Designing an antibody Fv against ribosomal protein uS17

The binder covers a patch of polar, charged loops and neighbouring strands on the small ribosomal subunit protein uS17 from Synechococcus sp. Structures and binding outcomes here are all predictions, with no experimental measurement behind them.

Target: MAVKERVGTVVSDKMEKTVVVAVENRFPHPIYKKTVSRTTRYKVHDEDNRCQVGDRVRITETRPLSRSKRWAVAEIMTTKSGS

Starting design: VH: EVQLVQSGAEVKKPGASVKVSCKASGYTFTYYLMYWVRQAPGQGLEWIGEIDPEDGKTNFNEKFKSRATLTVDTSTSTAYLELSSLRSEDTAVYYCARGKTMDYWGQGTLVTVSS VL: DIQMTQSPSSLSASVGDRVTITCKASQNISKILAWFQQKPGKAPKGLIRSAYLLQSGVPSRFSGSGSGTDFTLTISSLQPEDFATYYCQQYDSKPRTFGQGTKVEIK

Co-folded model of the target and the binder:
């Protein structure tokens, strides 16, 4: 069974075992044709405090961990150094 | 480029206060906690406390809580540590460091307390 | 307060050596441990977060492992710029606490 996933950027890591992840969605405006962007911010559980601001992360939907926390960090998406 | 630039060295007498500044650049100041850590000559590292630049909330090592004040000025992206009732054992290099993981540090500010 | 104990307190090694430094926490801190490098007269520099994740710009010869109370920093092939003092730090609970440091010297 697939779980819901999102990809976003960590924009706050000030809470214990919790980060804020910004997920950007782009879509064409139905009338004006120009690309429109909407950003949703998620409170995301980070059990091992592994994220820092600027990290690209994949998050998955979980059971509610608090009033506003229904997501957890699945993967930190980093490019290997060497370039 | 992330930079944390601290104020210059200070010489103080016992009983005085010192205020060390830490100016941040190259990142969004309010996104990270700011930490303060000190290192006495020839010694290890000791955590003083932290401040959230967004709302001014602080947490302190109990050892310093009665004498330390942490503040920020978000318009200049600058954090401040004030330490009062200085003693000779407060002689140390004082560092600011950003974020929960302390990935970037200021260059340090030597505070010397001597009579 | 969580005590962090590093071993050894110092070591001598040659360029190209594999160097291993250990850090023990007085209680379970999961993987919530960082490693720092400090050269004389300089501020510490972050190497590793979350026990095993390399910080940006850190060479791949540095690696970390461990969970719970026992942690290891490994330098797979020591380079001249790696002679420094290394600190572990727990950030699982407050106050944040550091190990006493491990000085890596040229043999």
């Amino acid at each position: 069974m697939a779980v819901k996933e999102r990809v976003g950027t960590v924009v706050s890591d000030k809470m214990e075992k919790t980060v804020v992840v910004a997920v950007e969605n782009r879509f064409p405006h139905p009338i004006y044709k120009k690309t429109v962007s909407r950003t949703t911010r998620y409170k995301v559980h980070d059990e091992d405090n592994r994220c820092q601001v600027g990290d690209r992360v994949r998050i998955t939907e979980t059971r509610p961990l608090s009033r506003s926390k229904r997501w957890a960090v699945a993967e930190i998406m980093t490019t290997k150094s060497g370039s | 480029e992330v930079q944390l630039v601290q104020s210059g060295a200070e010489v103080k007498k016992p009983g005085a206060s010192v205020k060390v500044s830490c100016k941040a650049s190259g990142y969004t100041f309010t996104y990270y906690l700011m930490y303060w850590v000190r290192q006495a000559p020839g010694q290890g590292l000791e955590w003083i406390g932290e401040i959230d630049p967004e709302d001014g909330k602080t947490n302190f090592n109990e050892k310093f809580k009665s004498r330390a004040t942490l503040t920020v000025d978000t318009s200049t992206s600058t954090a401040y540590l004030e330490l009062s009732s200085l003693r000779s054992e407060d002689t140390a290099v004082y560092y600011c460091a950003r974020g929960k993981t302390m990935d970037y540090w200021g260059q340090g500010t030597l505070v010397t307390v001597s009579s | 307060d969580i005590q962090m104990t590093q071993s050894p307190s110092s070591l001598s090694a040659s360029v190209g050596d594999r160097v291993t430094i250990t850090c023990k926490a007085s209680q379970n801190i999961s993987k919530i441990l960082a490693w720092f490098q400090q050269k004389p007269g300089k501020a510490p520099k972050g190497l590793i977060r979350s026990a095993y994740l390399l910080q940006s710009g850190v060479p791949s010869r540095f690696s970390g492992s461990g969970s719970g109370t026992d942690f290891t920093l490994t330098i797979s092939s020591l380079q001249p710029e790696d002679f420094a003092t290394y600190y572990c730090q727990q950030y699982d609970s407050k106050p944040r606490t550091f190990g006493q440091g491990t000085k890596v010297e040229i043999k």

Numbering runs sequentially along each chain. Binder residues are marked VH or VL, and unmarked residues belong to the target. Each design is built from and compared with the reference, the best design so far, initially the starting one.

Problem: VL Arg49, a framework residue, forms a salt bridge with Asp55 and hydrogen bonds to Gln52 and the Arg50 backbone. VL Tyr91 in CDR-L3 rests on Asn49 and bonds to its backbone. What do VL R49V and Y91F do?

Solution: Computed binding goes down, and no reliable pose emerges. Both edits remove polar groups, which probably leaves their target partners unsatisfied.

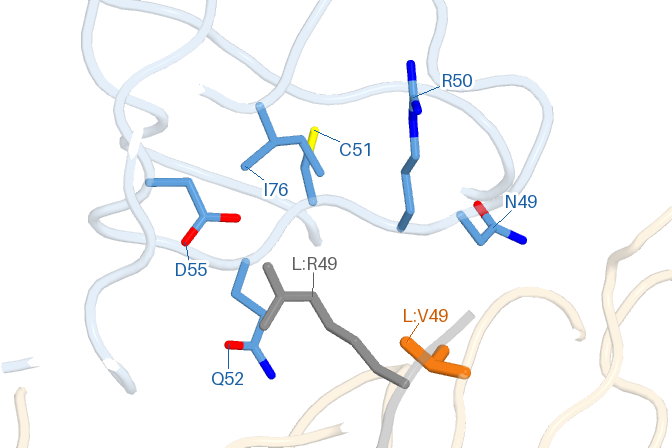
VL R49V near Arg50, Gln52 and Asp55, with the old side chain gray, the new one orange and target residues blue. Throughout, dashed lines are the polar contacts of just the one model drawn; the text goes by what most predictions agree on, which may be fewer bonds.

Problem: VH Tyr31 in CDR-H1 lies against Val11, and VL Ile32 in CDR-L1 against Asp48 and Asn49. How do VH Y31H and VL I32V fare?

Solution: They are predicted to be tolerated, with no clear gain, so the reference stays. The valine keeps the packing, the histidine only grazes the target, and VL Arg49 loses its Gln52 hydrogen bond. The lost contacts appear dispensable.

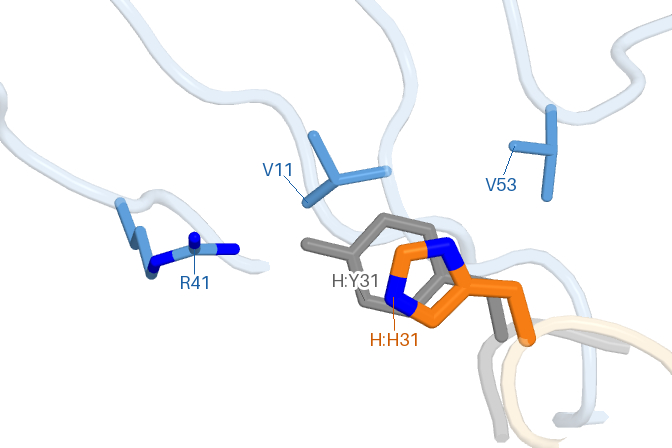
VH Y31H near Val11 and Val53.

Problem: VH Asp52 in CDR-H2 pairs with Lys14, VL Arg49 with Asp55, and VL Arg96 with Glu16. VL Ser50 touches Arg50 and bonds to the Asp48 backbone. What follows from VH D52K with VL R49F, S50R and R96L?

Solution: The design underperforms in silico and has no dependable pose. Lost salt bridges and new positive charges beside Lys14 and Arg50 are plausible causes.

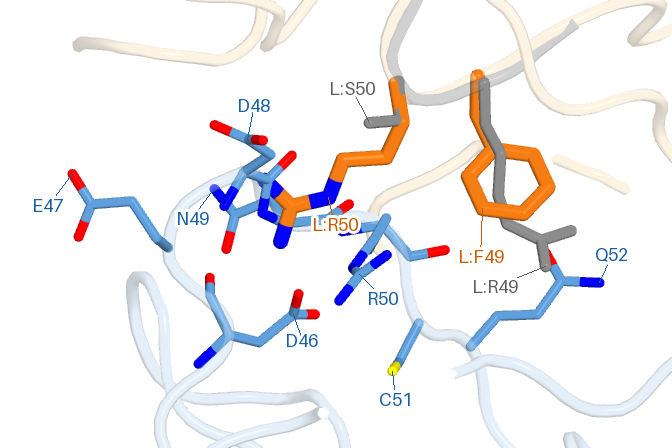
VL S50R and R49F laid onto the reference pose near Asp48, Arg50 and Gln52.

Problem: VH Thr30 makes a backbone hydrogen bond to Lys14, which also pairs with VH Glu54. In CDR-L2, VL Ser50 meets Asp48 and Arg50, and VL Tyr52 brushes Arg50. What about VH T30Y and E54D with VL S50I and Y52G?

Solution: Predicted binding is reduced, and the placement is uncertain. The shorter acid may fall short of Lys14, though any of the edits could contribute.

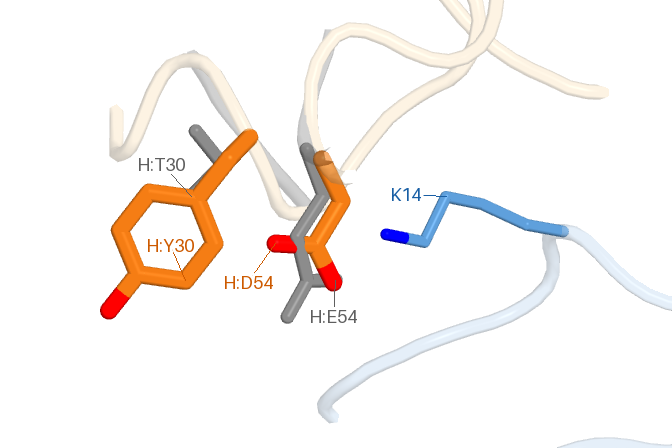
VH E54D and T30Y laid onto the reference pose near Lys14.

Problem: VH Asp52 packs against Lys14 and pairs with its charge, while VH Thr101 in CDR-H3 hydrogen bonds to Gln52. What happens with VH D52E and T101N?

Solution: The pair is predicted to impair binding, leaving no trustworthy pose. Charge and polarity are preserved, so side-chain length or shape probably matters at one site or both.

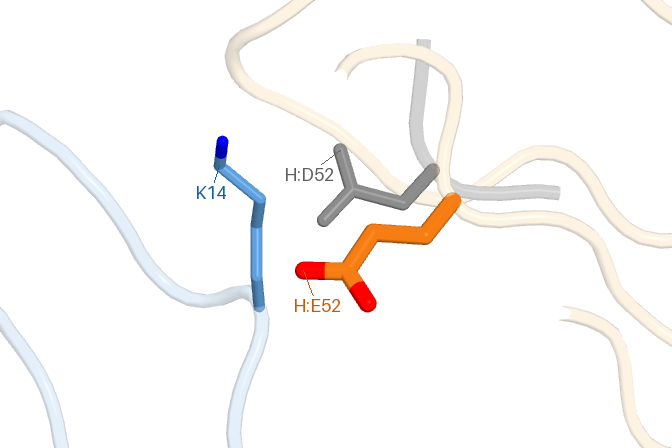
VH D52E near Lys14.

Problem: VH Tyr31 contacts Val11. VH Lys100 in CDR-H3 lies against Asp13 and Asn49, bonding to Asn49 and the Asp13 and Met15 backbones. How do VH Y31T and K100R compare?

Solution: Predicted binding is improved, and this becomes the reference. The threonine packs against Val53. The arginine gains a salt bridge with Asp46 and trades the Asp13 backbone bond for one to Cys51. Its broad guanidinium group likely bridges the two loops better than an amine, although the edits share the credit.

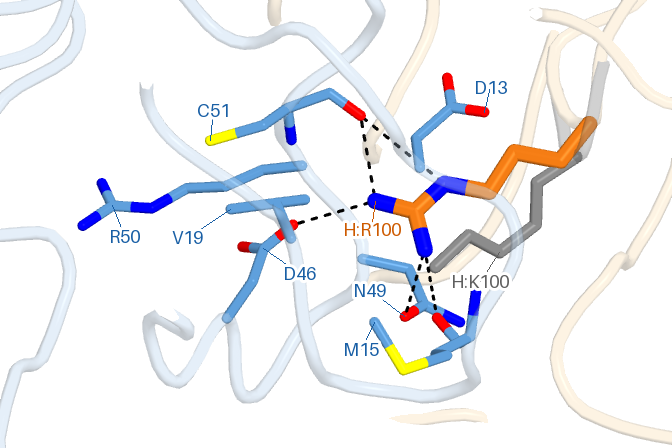
VH K100R among Asp13, Met15, Asp46, Asn49 and Cys51.

Problem: VH Tyr32 in CDR-H1 sits on Val53, and VH Asp103 in CDR-H3 skims Gln52. What comes of VH Y32M and D103K?

Solution: Computed binding goes up sharply, and both edits carry forward. Each new residue keeps the old contact, while VH Arg100 adds bonds to the Asp13 and Thr18 backbones. VH Thr31 loses its Val53 packing and VL Arg96 its Glu16 salt bridge. Flexible methionine or the charge reversal may let CDR-H3 settle more closely.

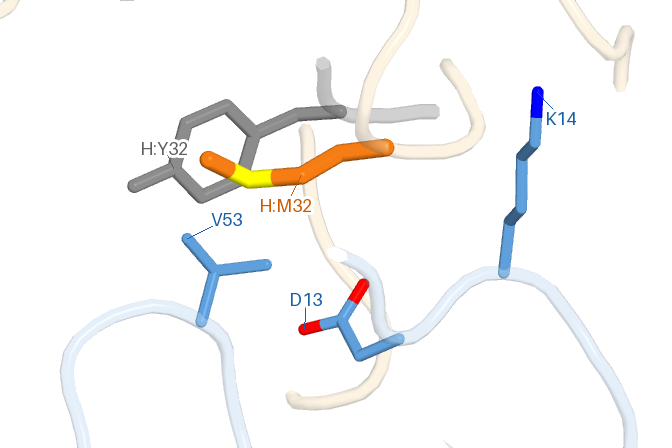
VH Y32M near Asp13, Lys14 and Val53.

Problem: In CDR-L1, VL Ser30 grazes Asp48 and VL Lys31 has no lasting target contact. Do VL S30T and K31R matter?

Solution: Predicted binding is essentially unchanged, and neither edit is kept. The contacts stay the same, as might be expected of conservative edits at the rim.

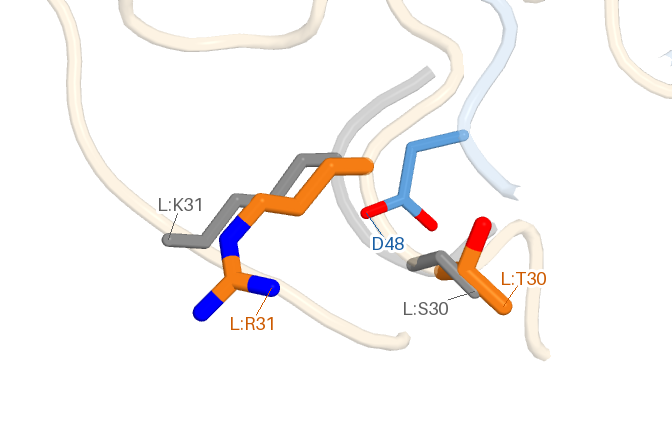
VL S30T and K31R near Asp48.

Problem: VH Leu33 packs against Lys14, and VH Arg100 links the Asp13 and Asp46 loops. VL Leu53 lightly touches Arg50 and Ile76, and VL Tyr91 now only brushes Asn49. What results from VH L33Y and R100T with VL L53A and Y91N?

Solution: The set is predicted to be severely damaging, with no credible pose. Threonine lacks arginine's reach and charge, making that edit a likely contributor.

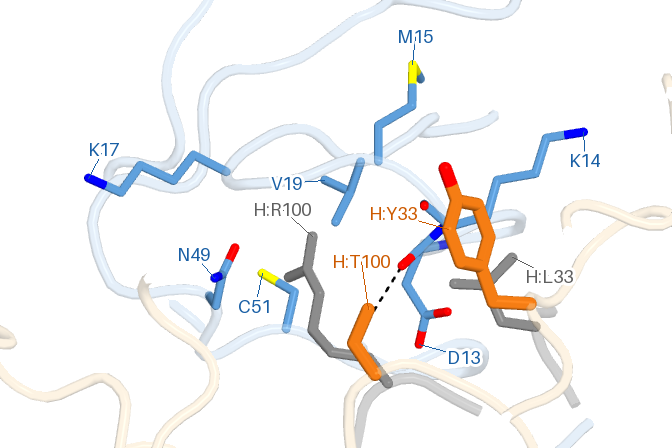
VH R100T and L33Y near Asp13, Lys14 and Asn49.

Problem: VH Thr31 skims Val53 and the stretch from Val11 to Lys14. VH Asp52 and Glu54 pair with Lys14, and VL Arg49 with Asp55. How do VH T31L, D52Y and E54D with VL R49A fare?

Solution: Computed binding goes down steeply, and the pose is unresolved. Disturbing the salt bridges of both chains at once probably costs too much.

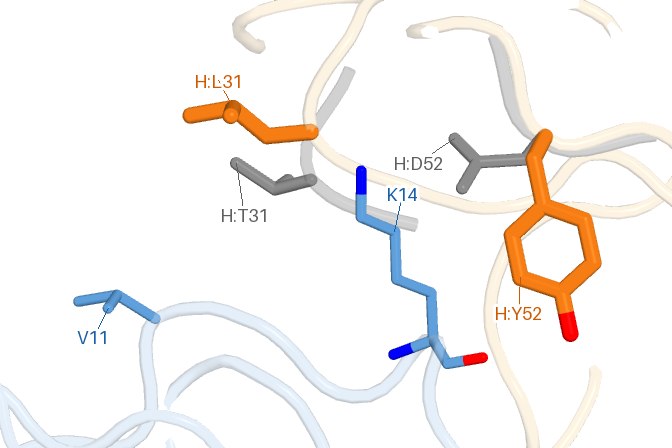
VH T31L and D52Y laid onto the reference pose near Val11 and Lys14.

Problem: VH Arg98 in CDR-H3 has no steady target contact. VL Ile32 rests on Asp48, while VL Ser30 and Tyr52 graze Asp48 and Arg50, respectively. What do VH R98L and VL S30T, I32K and Y52V bring?

Solution: The design outperforms the reference in silico and replaces it. VL Lys32 packs against Asp48 and Asn49, and the other new residues make no lasting contact. VH Thr31 gains packing on Ser12 and a backbone bond with Asp13. Lysine may suit the acidic loop, though no salt bridge appears and indirect effects could matter as much.

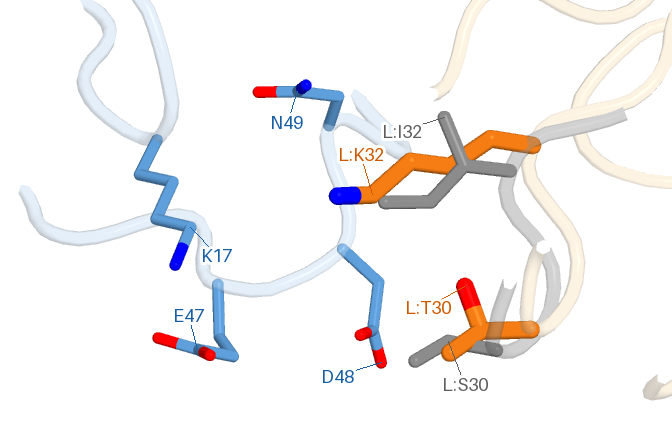
VL I32K and S30T near Glu47, Asp48 and Asn49.

Problem: VH Leu33 lies against Lys14, and VL Arg49 engages Arg50, Gln52 and Asp55. What is the effect of VH L33I and VL R49A?

Solution: Predicted binding is greatly reduced. The isoleucine still meets Lys14 and VH Thr101 gains packing on Gln52, but the alanine holds none of the arginine's contacts. That loss is the likelier cause.

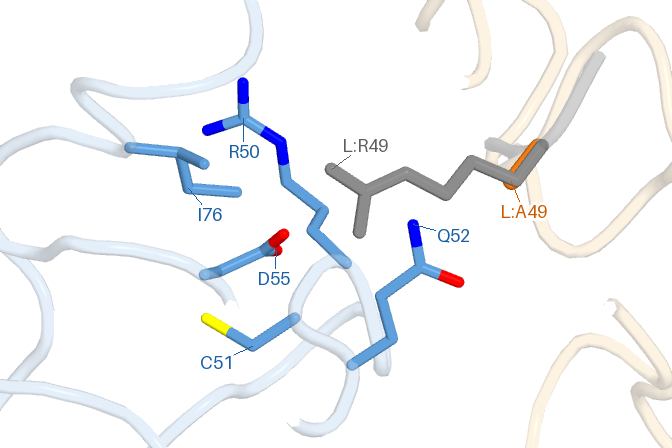
VL R49A near Arg50, Gln52 and Asp55.

Problem: VH Arg100 pairs with Asp46 amid a web of backbone bonds, and VL Arg49 pairs with Asp55. Where do VH R100H and VL R49T lead?

Solution: The design badly underperforms in silico, with no settled pose. Both replacements are shorter and largely or wholly uncharged, so probably neither sustains its salt bridge.

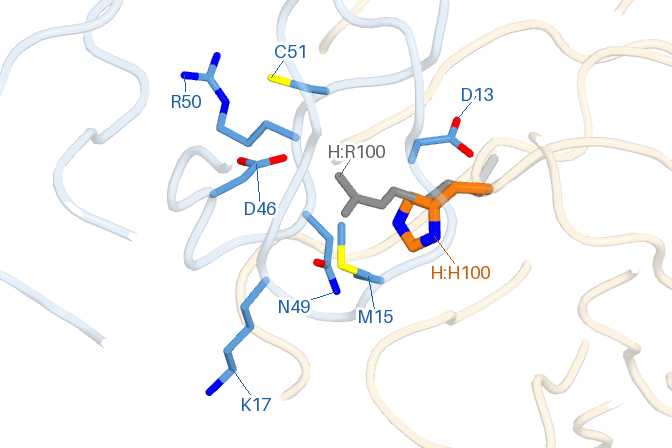
VH R100H laid onto the reference pose near Asp13, Asp46 and Asn49.

Problem: VH Thr30 and Asp52 hold Lys14, VH Arg100 bridges the loops, and VL Ser50 now only skims Asn49 and Arg50. What about VH T30D, D52R and R100K with VL S50I?

Solution: These edits are predicted to impair binding heavily. VH Asp30 keeps the backbone bond, VL Ile50 packs against Arg50, and VL Lys94 gains a salt bridge with Glu16. However, VH Arg52 scarcely reaches Lys14 and VH Lys100 retains only packing. Those lost polar contacts seem to outweigh the gains.

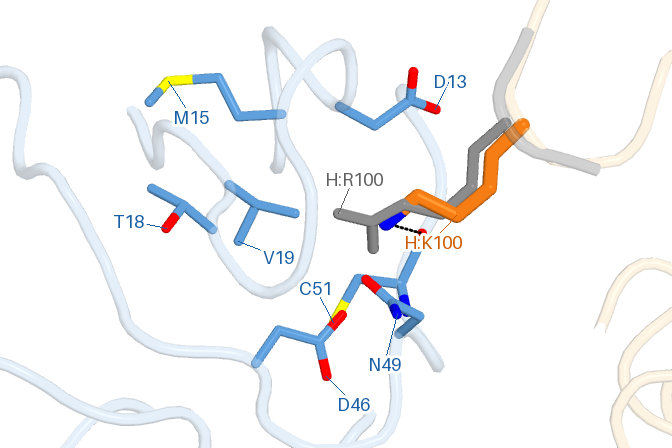
VH R100K near Asp13, Asp46 and Asn49.

Problem: VH Thr31 lies along Val11 to Asp13, VH Met32 on Val53, and VL Lys32 on Asp48 and Asn49, while VH Arg100 spans the loops. What do VH T31D, M32Y and R100K with VL K32I do?

Solution: Computed binding falls a long way. VH Tyr32 and VL Ile32 preserve the packing, but VH Asp31 loses its position's backbone bonds. VH Lys100 bonds only to Met15 and Asn49. The thinner hydrogen bonding is a likely explanation.

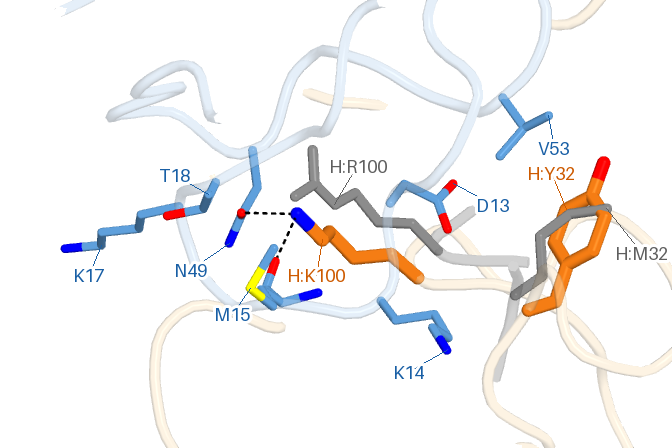
VH R100K and M32Y near Asp13, Met15, Asn49 and Val53.

Problem: VH Thr30 and Asp52 contact Lys14, VH Arg100 pairs with Asp46, and VH Lys103 brushes Gln52. How does a design with VH T30Y, D52Q, R100T and K103T compare?

Solution: Predicted binding is much reduced, and no pose is convincing. Neutral residues at VH 52 and 100 cannot form salt bridges, which may account for it.

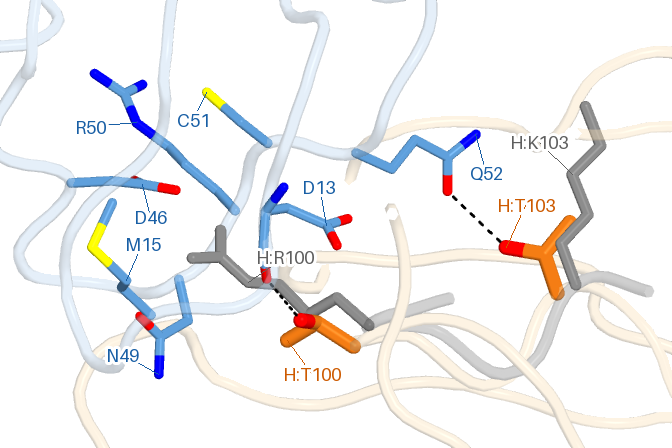
VH R100T and K103T near Asp13, Asp46 and Gln52.

Problem: VH Thr31 bonds to Ser12 and Asp13, VH Glu54 pairs with Lys14, VL Arg49 pairs with Asp55, and VL Leu53 grazes Arg50 and Ile76. What follows from VH T31V and E54Y with VL R49K and L53F?

Solution: The combination is predicted to be strongly damaging. VL Lys49 keeps the arginine's contacts, and the phenylalanine packs against Ile76. The valine retains Ser12 but loses the Asp13 bond, and the tyrosine gives up the Lys14 salt bridge, so suspicion falls on the VH edits.

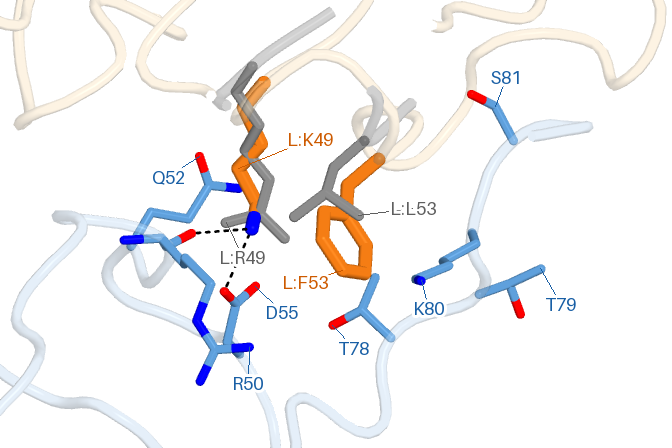
VL R49K and L53F near Arg50, Gln52 and Asp55.

Problem: VH Arg100 bonds to Asp46, Asn49 and the Asp13, Met15, Thr18 and Cys51 backbones. VL Leu53 skims Arg50 and Ile76. What happens with VH R100K and VL L53F?

Solution: Computed binding goes down markedly. The lysine keeps Asp13, Met15 and Asn49 but loses Asp46, Thr18 and Cys51, and the phenylalanine finds no stable contact. Positive charge alone seems insufficient at VH 100, though the VL edit may contribute.

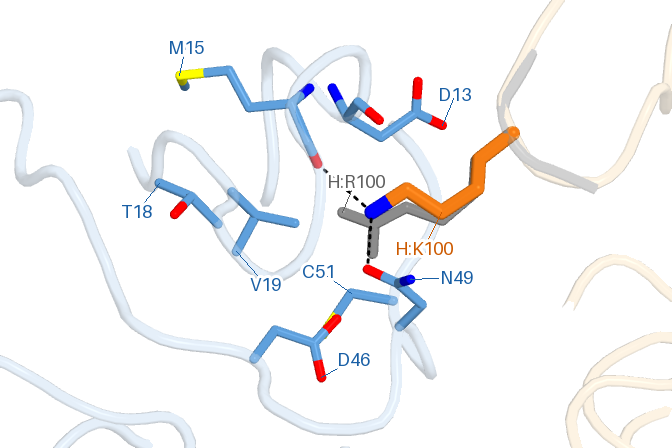
VH R100K among Asp13, Met15, Thr18, Asp46 and Cys51.

The best design overall carries VH Y31T, Y32M, R98L, K100R and D103K with VL S30T, I32K and Y52V. Its predicted binding is far better than that of the starting design, and its interface is modelled with moderate confidence.

Final design: VH: EVQLVQSGAEVKKPGASVKVSCKASGYTFTTMLMYWVRQAPGQGLEWIGEIDPEDGKTNFNEKFKSRATLTVDTSTSTAYLELSSLRSEDTAVYYCALGRTMKYWGQGTLVTVSS VL: DIQMTQSPSSLSASVGDRVTITCKASQNITKKLAWFQQKPGKAPKGLIRSAVLLQSGVPSRFSGSGSGTDFTLTISSLQPEDFATYYCQQYDSKPRTFGQGTKVEIK

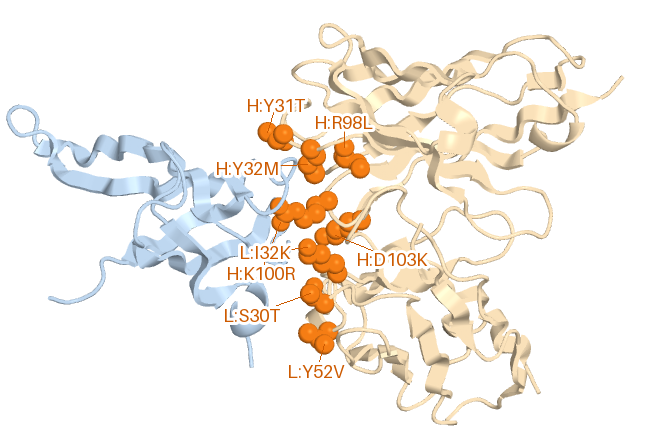
The final complex, with the target pale blue, the binder pale orange and side chains that differ from the start as orange spheres.

Against this target, the predictions favor well-placed charges. Arginine at VH 100 links Asp46 and Asn49 with nearby backbone groups. VH Asp52 and Glu54 pair with Lys14, supported by VH Thr30 and Leu33. VL 49 calls for a long, positive side chain reaching Asp55, with arginine the best supported, and polar VH Thr101 and VL Gln55 bond to Gln52.

Around that core, the predictions favor a small threonine at VH 31 beside Ser12, methionine at VH 32 on Val53, and lysines at VH 103 and VL 32, though each arrived with other edits. They argue against replacing VH Arg100, even with lysine, against short or neutral residues at VL 49, and against removing, reversing or resizing the acids that face Lys14.